The surface that the binder covered consisted mostly of strands and their adjoining loops, with aromatic and aliphatic side chains set among polar and charged ones. It belonged to a SWIM-type domain-containing protein from Agaricomycetes.

Target sequence: MCWQECCGNQHRGCPHFVVLYYSGERYDCNSPNCGVSAAHTHTARNCPCPKQYRDRRRVLNIIQEPCDACKEAAFAARVRRR

Starting binder, a 73-residue minibinder: SEIIREVKRILAYMAKNPYSPRQKKYLIEYMIRQLENMRPSGDDRREARRLLRIARRMQREVRRELRRQHHHH

Predicted starting complex, target first:
């Protein structure tokens, strides 16, 4: 399966990787059965070959704190209101 | 160079997509680190210095924006 590079932050205060942007780096798996590969020659309109990239992570920053979503969840839990 | 191309791509993404001030901060800090750790030569030296000035101005702006948000805990 082909992949594309996604770039973002790896958090240590939670298990999350937060994507910031895509670099444009890609890997061609060279499979004729992969719809995004240059080796794919099928021309059928309803070809069943997958047409999706798998994301490959590249870490830009390591962040000691939880991600923003986890911080928001923790804050909401502390302030808990009806 | 690869670093210069990457920095320009990040700037283009930031111009086209909505980012929170904190997300901008992370991207700006990354760009500054890459540019500061370069050892550019020739024409790349001038371009890297130009980009670094832009990134540092953006850093000041985003720091000011983050201070104005007045987070209360």
């Amino acid at each position: 399966m082909c992949w594309q590079e996604c770039c973002g932050n790896q958090h240590r205060g939670c298990p999350h990787f937060v994507v910031l942007y895509y670099s444009g780096e890609r890997y061609d798996c060279n499979s004729p059965n992969c719809g995004v590969s240059a080796a794919h020659t099928h021309t059928a309109r309803n070809c069943p070959c997958p047409k999706q990239y798998r994301d490959r992570r590249r870490v830009l920053n390591i962040i000691q704190e939880p991600c923003d979503a986890c911080k928001e969840a923790a804050f909401a839990a502390r302030v808990r209101r009806r | 160079s690869e670093i210069i191309r990457e920095v320009k791509r990040i700037l283009a993404y930031m111009a086209k997509n909505p980012y929170s001030p904190r997300q901008k901060k992370y991207l700006i800090e990354y760009m500054i680190r890459q540019l500061e750790n370069m050892r550019p030569s020739g024409d790349d030296r001038r371009e890297a210095r130009r980009l670094l000035r832009i990134a540092r101005r953006m850093q000041r702006e985003v720091r000011r924006e983050l201070r104005r948000q007045h987070h209360h805990h």

Every structure and change in binding described here was predicted by computation, and none was observed in an experiment.

The binder's first helix lay against target Tyr21, and the following loop reached the backbone of target Leu20. Its second helix crossed target Leu20, Leu60 and Ile63. Each step made one or more replacements in the incumbent, the best binder up to that point, and was judged against it.

## Step 1: Arg22 and Leu27

Leucine in place of Arg22 and isoleucine in place of Leu27, both in the second helix, were computed to be strongly unfavorable. Arg22 had formed a salt bridge with target Asp68, though near the like charge of Lys71, and Leu27 had rested on target Leu20 and Tyr21. The variant had no reliable placement, and either the lost charge or the altered branching could have been responsible.

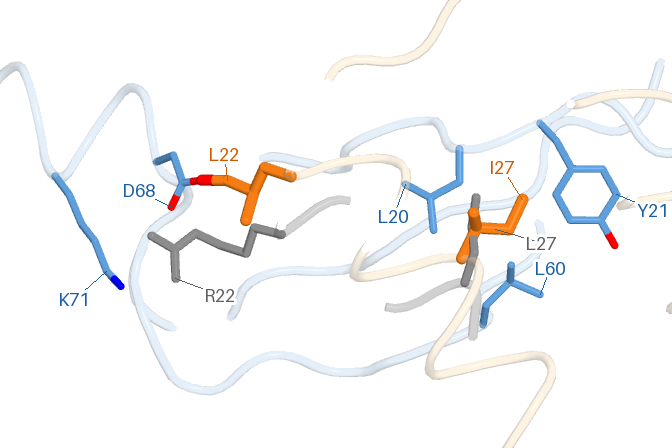
Leucine in place of Arg22 and isoleucine in place of Leu27, with old side chains gray, new ones orange, and target residues, including Leu20, Tyr21 and Asp68, blue. In every panel, a dashed line is a polar contact in that particular model; the text goes by what most predictions agree on, which may be fewer bonds.

## Step 2: Tyr19

Histidine in place of Tyr19, in the loop, had a positive predicted effect and was carried forward. The tyrosine had hydrogen-bonded to the backbone of target Leu20, whereas the histidine made no stable contact. Binder Tyr13 gained packing on target Tyr22, while binder Arg9 lost its hold on target Tyr22 and Ser23. These changes did not readily explain the improvement.

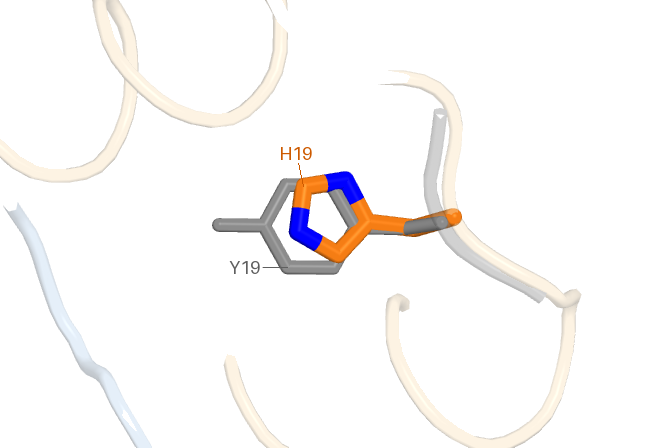
Histidine in place of Tyr19, with no target residue near enough to draw.

## Step 3: Arg9

Histidine in place of Arg9, in the first helix, was computed to be unfavorable. The arginine now leaned on target Tyr21. Histidine kept that contact, touched target Ser23 and hydrogen-bonded to the backbone of target Tyr22 and Ser23, so the contacts gave no reason for the decline.

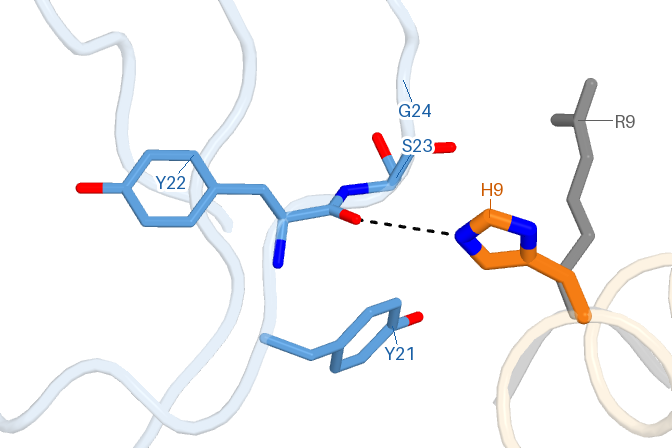
Histidine in place of Arg9, beside target Tyr21, Tyr22 and Ser23.

## Step 4: Glu6

With phenylalanine in place of Glu6, in the first helix, the predicted effect was strongly negative. In this incumbent the glutamate only grazed target Leu20, Tyr21 and Leu60. The variant could not be placed with confidence, perhaps because this edge of the interface suited an acid better than a hydrophobic ring.

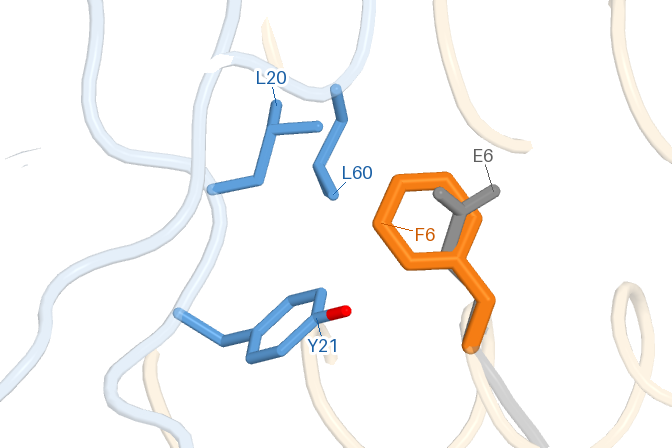
Phenylalanine in place of Glu6, near target Leu20, Tyr21 and Leu60.

## Step 5: Ile10, Tyr13 and Tyr30

Threonine in place of Ile10, valine in place of Tyr13 and isoleucine in place of Tyr30 were together computed to be highly unfavorable. All three original residues had touched target Leu20. Tyr13 had also covered target Val19, Tyr21 and Tyr22, and Tyr30 had hydrogen-bonded to target Asn61. No dependable complex emerged, plausibly because the smaller side chains offered too little packing surface.

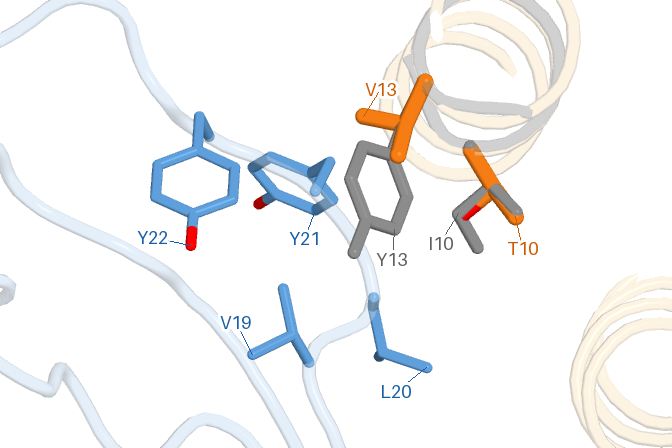
Threonine in place of Ile10 and valine in place of Tyr13, along target Val19 to Tyr22.

## Step 6: Arg22 and Tyr26

The predicted effect of phenylalanine in place of Arg22 and threonine in place of Tyr26 was positive, and this variant became the incumbent. Arg22 had by now paired with target Glu72, whereas phenylalanine lay against the nonpolar target Ile63. Tyr26 had hydrogen-bonded to target Asn9 and His11 and packed against His11 and Val18. Threonine kept the Asn9 bond and added one through its backbone to target Asn61.

Elsewhere, binder Ser20 gained a hydrogen bond to target Asp68, and binder Arg9 regained target Ser23. The smaller threonine may have let the second helix settle closer, but neither replacement was tested alone.

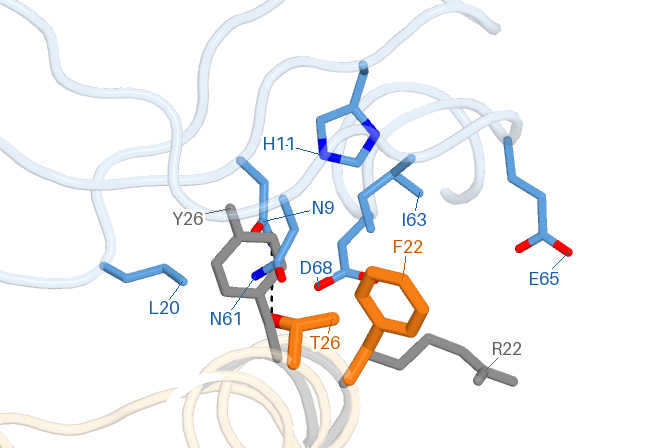
Phenylalanine in place of Arg22 and threonine in place of Tyr26, near target Asn9, His11, Asn61 and Ile63.

## Step 7: Arg9

In the new incumbent, histidine in place of Arg9 was computed to be strongly unfavorable. Arginine had touched target Ser23 and bonded to its backbone. Histidine packed on target Tyr21 and Ser23 and bonded to the Tyr22 backbone instead. Binder Thr26 lost its backbone bond to target Asn61, a distant change that may have contributed.

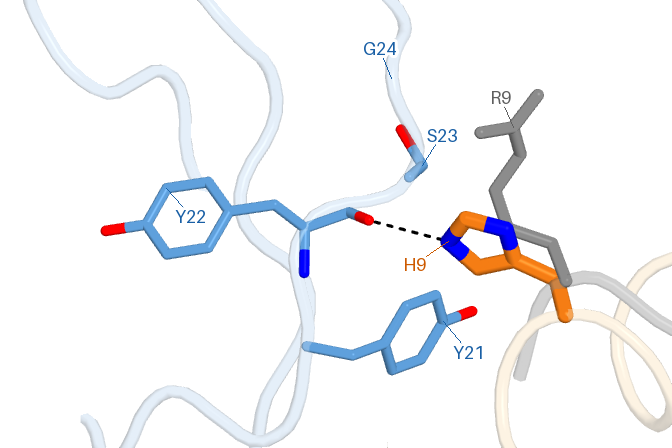
Histidine in place of Arg9, with target Tyr21 to Gly24.

## Step 8: Arg9 and Phe22

Histidine in place of Arg9, combined with arginine in place of Phe22, had a large negative predicted effect. The replaced residues had held target Ser23 and Ile63, respectively. The histidine alone had still yielded a defined complex and this pair did not, suggesting that the ring on Ile63 helped seat the binder.

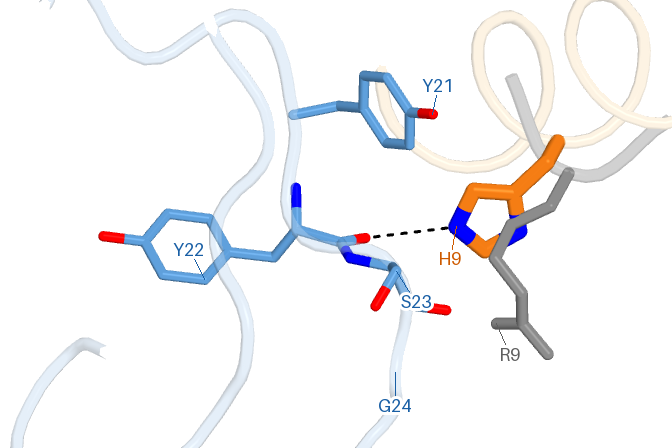
Histidine in place of Arg9, near target Tyr21, Tyr22 and Ser23.

## Step 9: Ile3, Arg9 and Tyr30

Valine in place of Ile3, histidine in place of Arg9 and tryptophan in place of Tyr30 were computed to be very unfavorable. Ile3 had made no lasting contact, Arg9 had held target Ser23, and Tyr30 had packed on target Leu60 and hydrogen-bonded to Arg58. The variant's position was uncertain, and no single cause could be assigned.

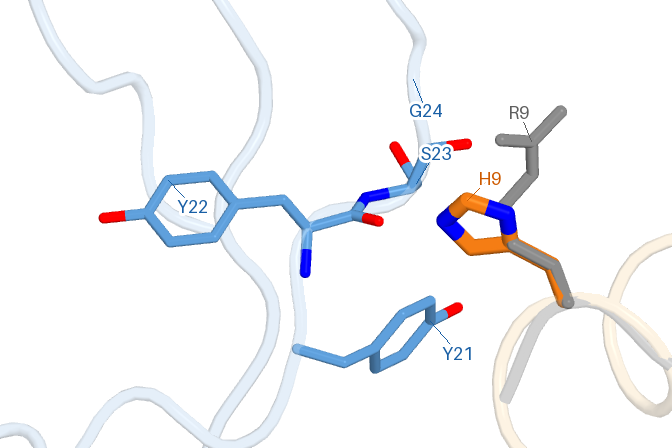
Histidine in place of Arg9, alongside target Tyr21 to Gly24.

## Step 10: Glu6, Ile10 and His19

For aspartate in place of Glu6, methionine in place of Ile10 and methionine in place of His19, the predicted effect was negative. Glu6 now paired with target Arg58 and hydrogen-bonded to Tyr21, and the shorter aspartate kept only the salt bridge. Met10 preserved packing on target Tyr21. Met19 merely brushed target Leu20, where His19 had come to pack and form a backbone hydrogen bond.

The binder shifted, with Arg9 gaining a salt bridge to target Glu25 and Thr26 touching target Leu20. These gains apparently did not offset the losses, which included links to target Ser23, Ile63 and Asp68.

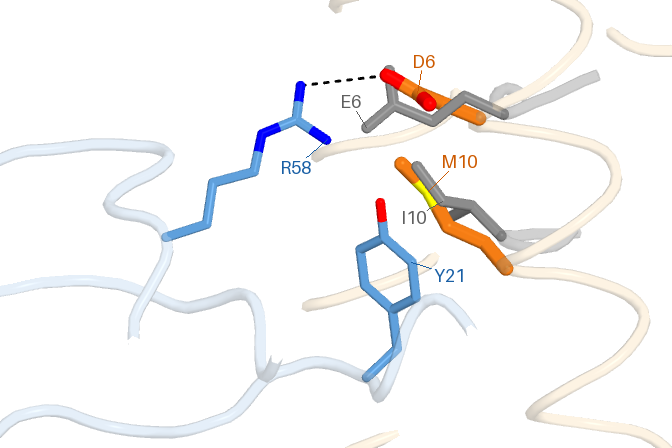
Aspartate in place of Glu6 and methionine in place of Ile10, by target Tyr21 and Arg58.

## Step 11: Tyr13 and Ser20

Tryptophan in place of Tyr13 and glutamine in place of Ser20 were computed to be markedly unfavorable. Tyr13 had lain against target Tyr21 and Tyr22, and Ser20 had hydrogen-bonded from the loop to target Asp68. Either larger side chain may have crowded its site, and no credible binding mode was found.

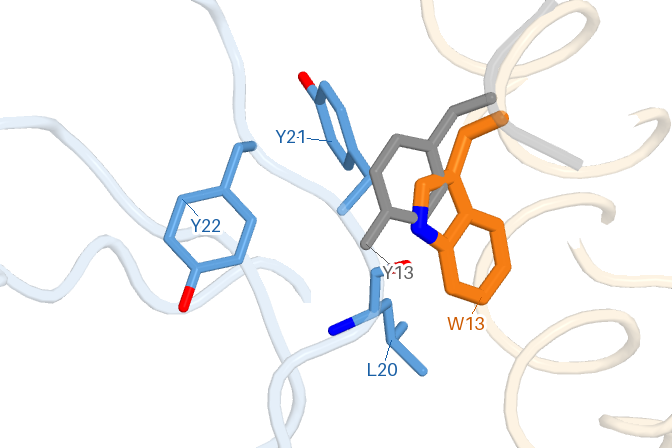
Tryptophan in place of Tyr13, near target Leu20, Tyr21 and Tyr22.

## Step 12: Thr26

Methionine in place of Thr26 produced a strongly negative predicted effect, leaving the complex ill defined. Threonine had bonded to target Asn9 and, through its backbone, to Asn61. Methionine lacked the hydroxyl that both threonine and the earlier tyrosine offered, a likely drawback beside these amides.

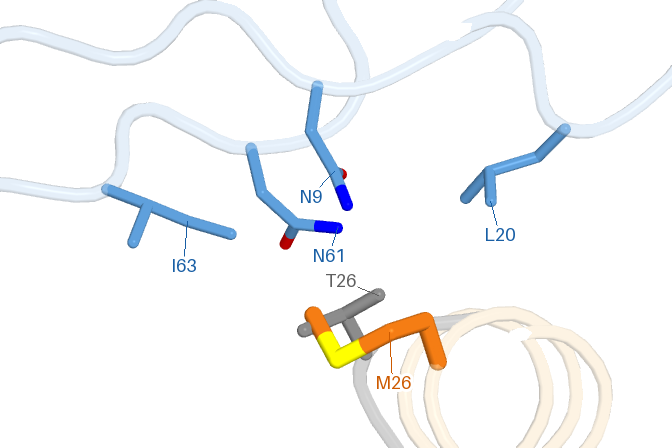
Methionine in place of Thr26, near target Asn9, Asn61 and Ile63.

## Step 13: Glu6 and Gln23

Isoleucine in place of Glu6 and valine in place of Gln23 were computed to be heavily unfavorable, with no trustworthy placement. Isoleucine could not reproduce the glutamate's bonds to target Tyr21 and Arg58. Valine, in the second helix, may have been too short to pack on target Leu20 as glutamine had.

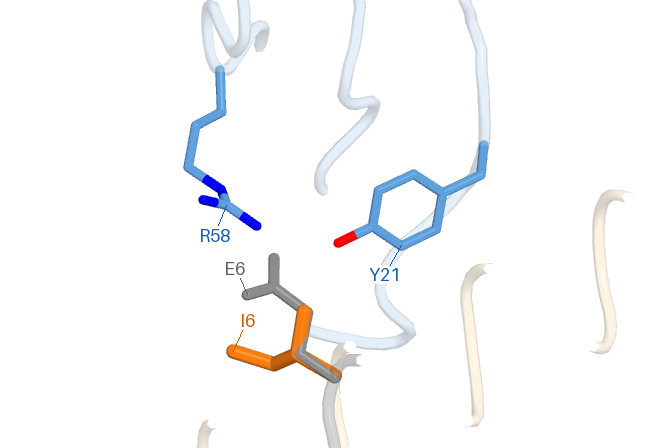
Isoleucine in place of Glu6, by target Tyr21 and Arg58.

## Step 14: His19

The predicted effect of leucine in place of His19 was sharply negative, and the binder had no settled position. Leucine could offer nonpolar contact with target Leu20 but no side-chain hydrogen bond to its backbone. Like methionine earlier, it may have missed the polar ring that histidine and tyrosine provided.

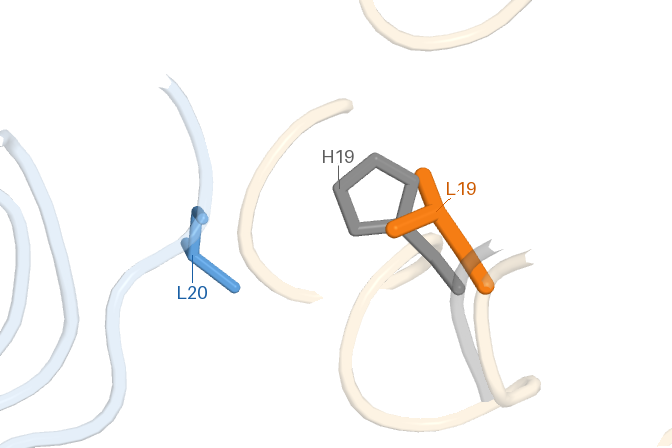
Leucine in place of His19, beside target Leu20.

## Step 15: Glu6, Phe22 and Thr26

Isoleucine in place of Glu6, valine in place of Phe22 and isoleucine in place of Thr26 were computed to be strongly unfavorable. Together they removed the acid facing target Arg58, the ring on Ile63 and the hydroxyl facing Asn9. Any of these losses might have explained why no reliable complex was obtained.

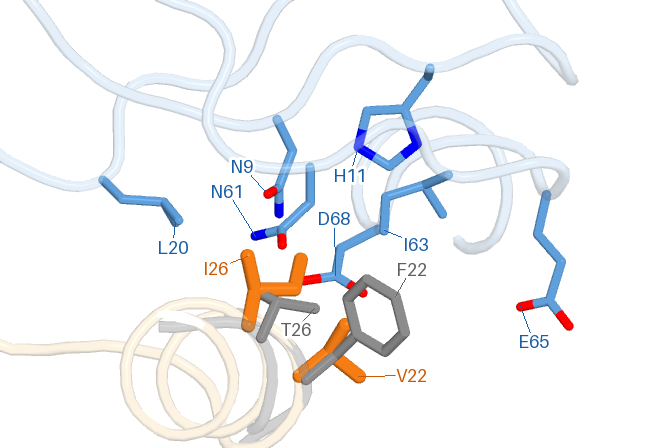
Valine in place of Phe22 and isoleucine in place of Thr26, near target Asn9, Asn61 and Ile63.

## Step 16: Arg9, Tyr30 and Val62

Histidine in place of Arg9, tryptophan in place of Tyr30 and alanine in place of Val62 were computed to be favorable, and all were carried forward. His9 packed on target Tyr21 and Ser23 and exchanged the arginine's bond to the Ser23 backbone for one to Tyr22. Trp30 stayed on target Leu60 without the tyrosine's bond to Arg58. Binder Gln23 gained target Val18, and binder Arg33 lost its bond to the target Leu60 backbone.

Position 62, in the third helix, had no steady contact before or after. The same histidine and tryptophan had fared badly in step 9, which differed only at positions 3 and 62, so the contacts did not explain the gain.

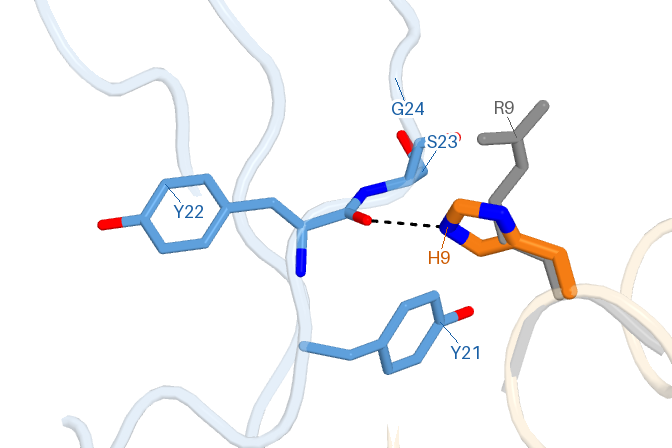
Histidine in place of Arg9, next to target Tyr21, Tyr22 and Ser23.

## Step 17: Leu27

Phenylalanine in place of Leu27 had a strongly negative predicted effect. Leucine had nestled against target Leu20 and Tyr21. The variant could not be confidently positioned although the side chain remained hydrophobic, suggesting that shape mattered here.

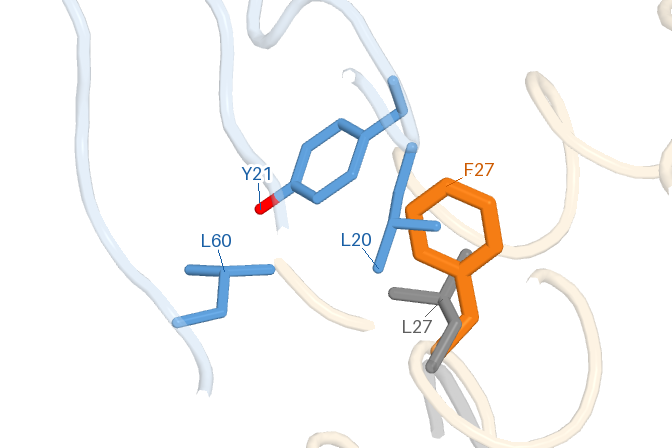
Phenylalanine in place of Leu27, near target Leu20, Tyr21 and Leu60.

## Step 18: Ile10, Gln23 and Leu27

Phenylalanine in place of Ile10, asparagine in place of Gln23 and phenylalanine in place of Leu27 were computed to be highly unfavorable. Ile10 had touched target Tyr21, Gln23 had spanned target Val18 and Leu20, and Leu27 had met target Leu20 and Tyr21. The complex was again unresolved, as with Phe27 alone, so little could be learned about the other replacements.

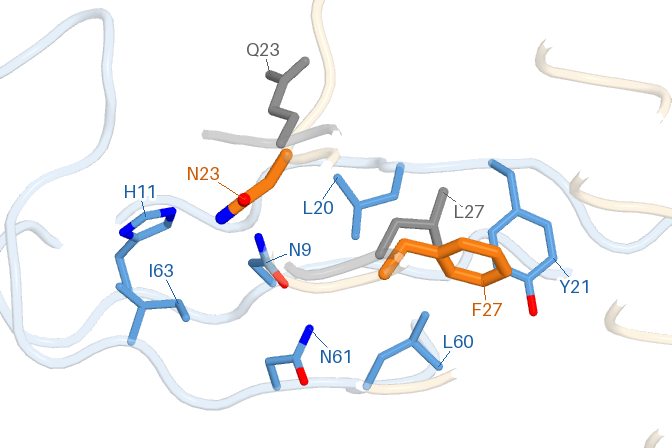
Asparagine in place of Gln23 and phenylalanine in place of Leu27, near target Leu20, Tyr21 and Leu60.

## The resulting binder and its target

The best design came from step 16. It carried His9, His19, Phe22, Thr26, Trp30 and Ala62, had a confidently modelled interface, and was predicted to be far better than the start.

Final binder: SEIIREVKHILAYMAKNPHSPFQKKTLIEWMIRQLENMRPSGDDRREARRLLRIARRMQREARRELRRQHHHH

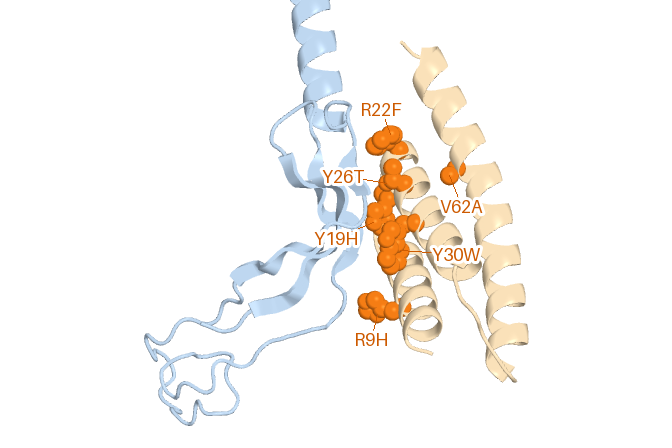
The whole final complex, with the target pale blue, the binder pale orange and side chains that differ from the start as orange spheres.

The predictions favored close packing around target Leu20 and Tyr21, supplied by binder Ile10, Tyr13, Gln23 and Leu27, with aromatic rings at binder positions 22 and 30 covering target Ile63 and Leu60. Around this core they favored polar partners: binder Glu6 for target Tyr21 and Arg58, His19 for the target Leu20 backbone, Ser20 for target Asp68, and Thr26 and Arg33 for the target's Asn9 and Asn61 region. Several of these preferences rested only on combined replacements.

The predictions argued against nonpolar side chains at binder positions 6, 19 and 26, and against a bulky ring at 27. Histidine at binder position 9 was disfavored on its own and was retained only together with Trp30 and Ala62.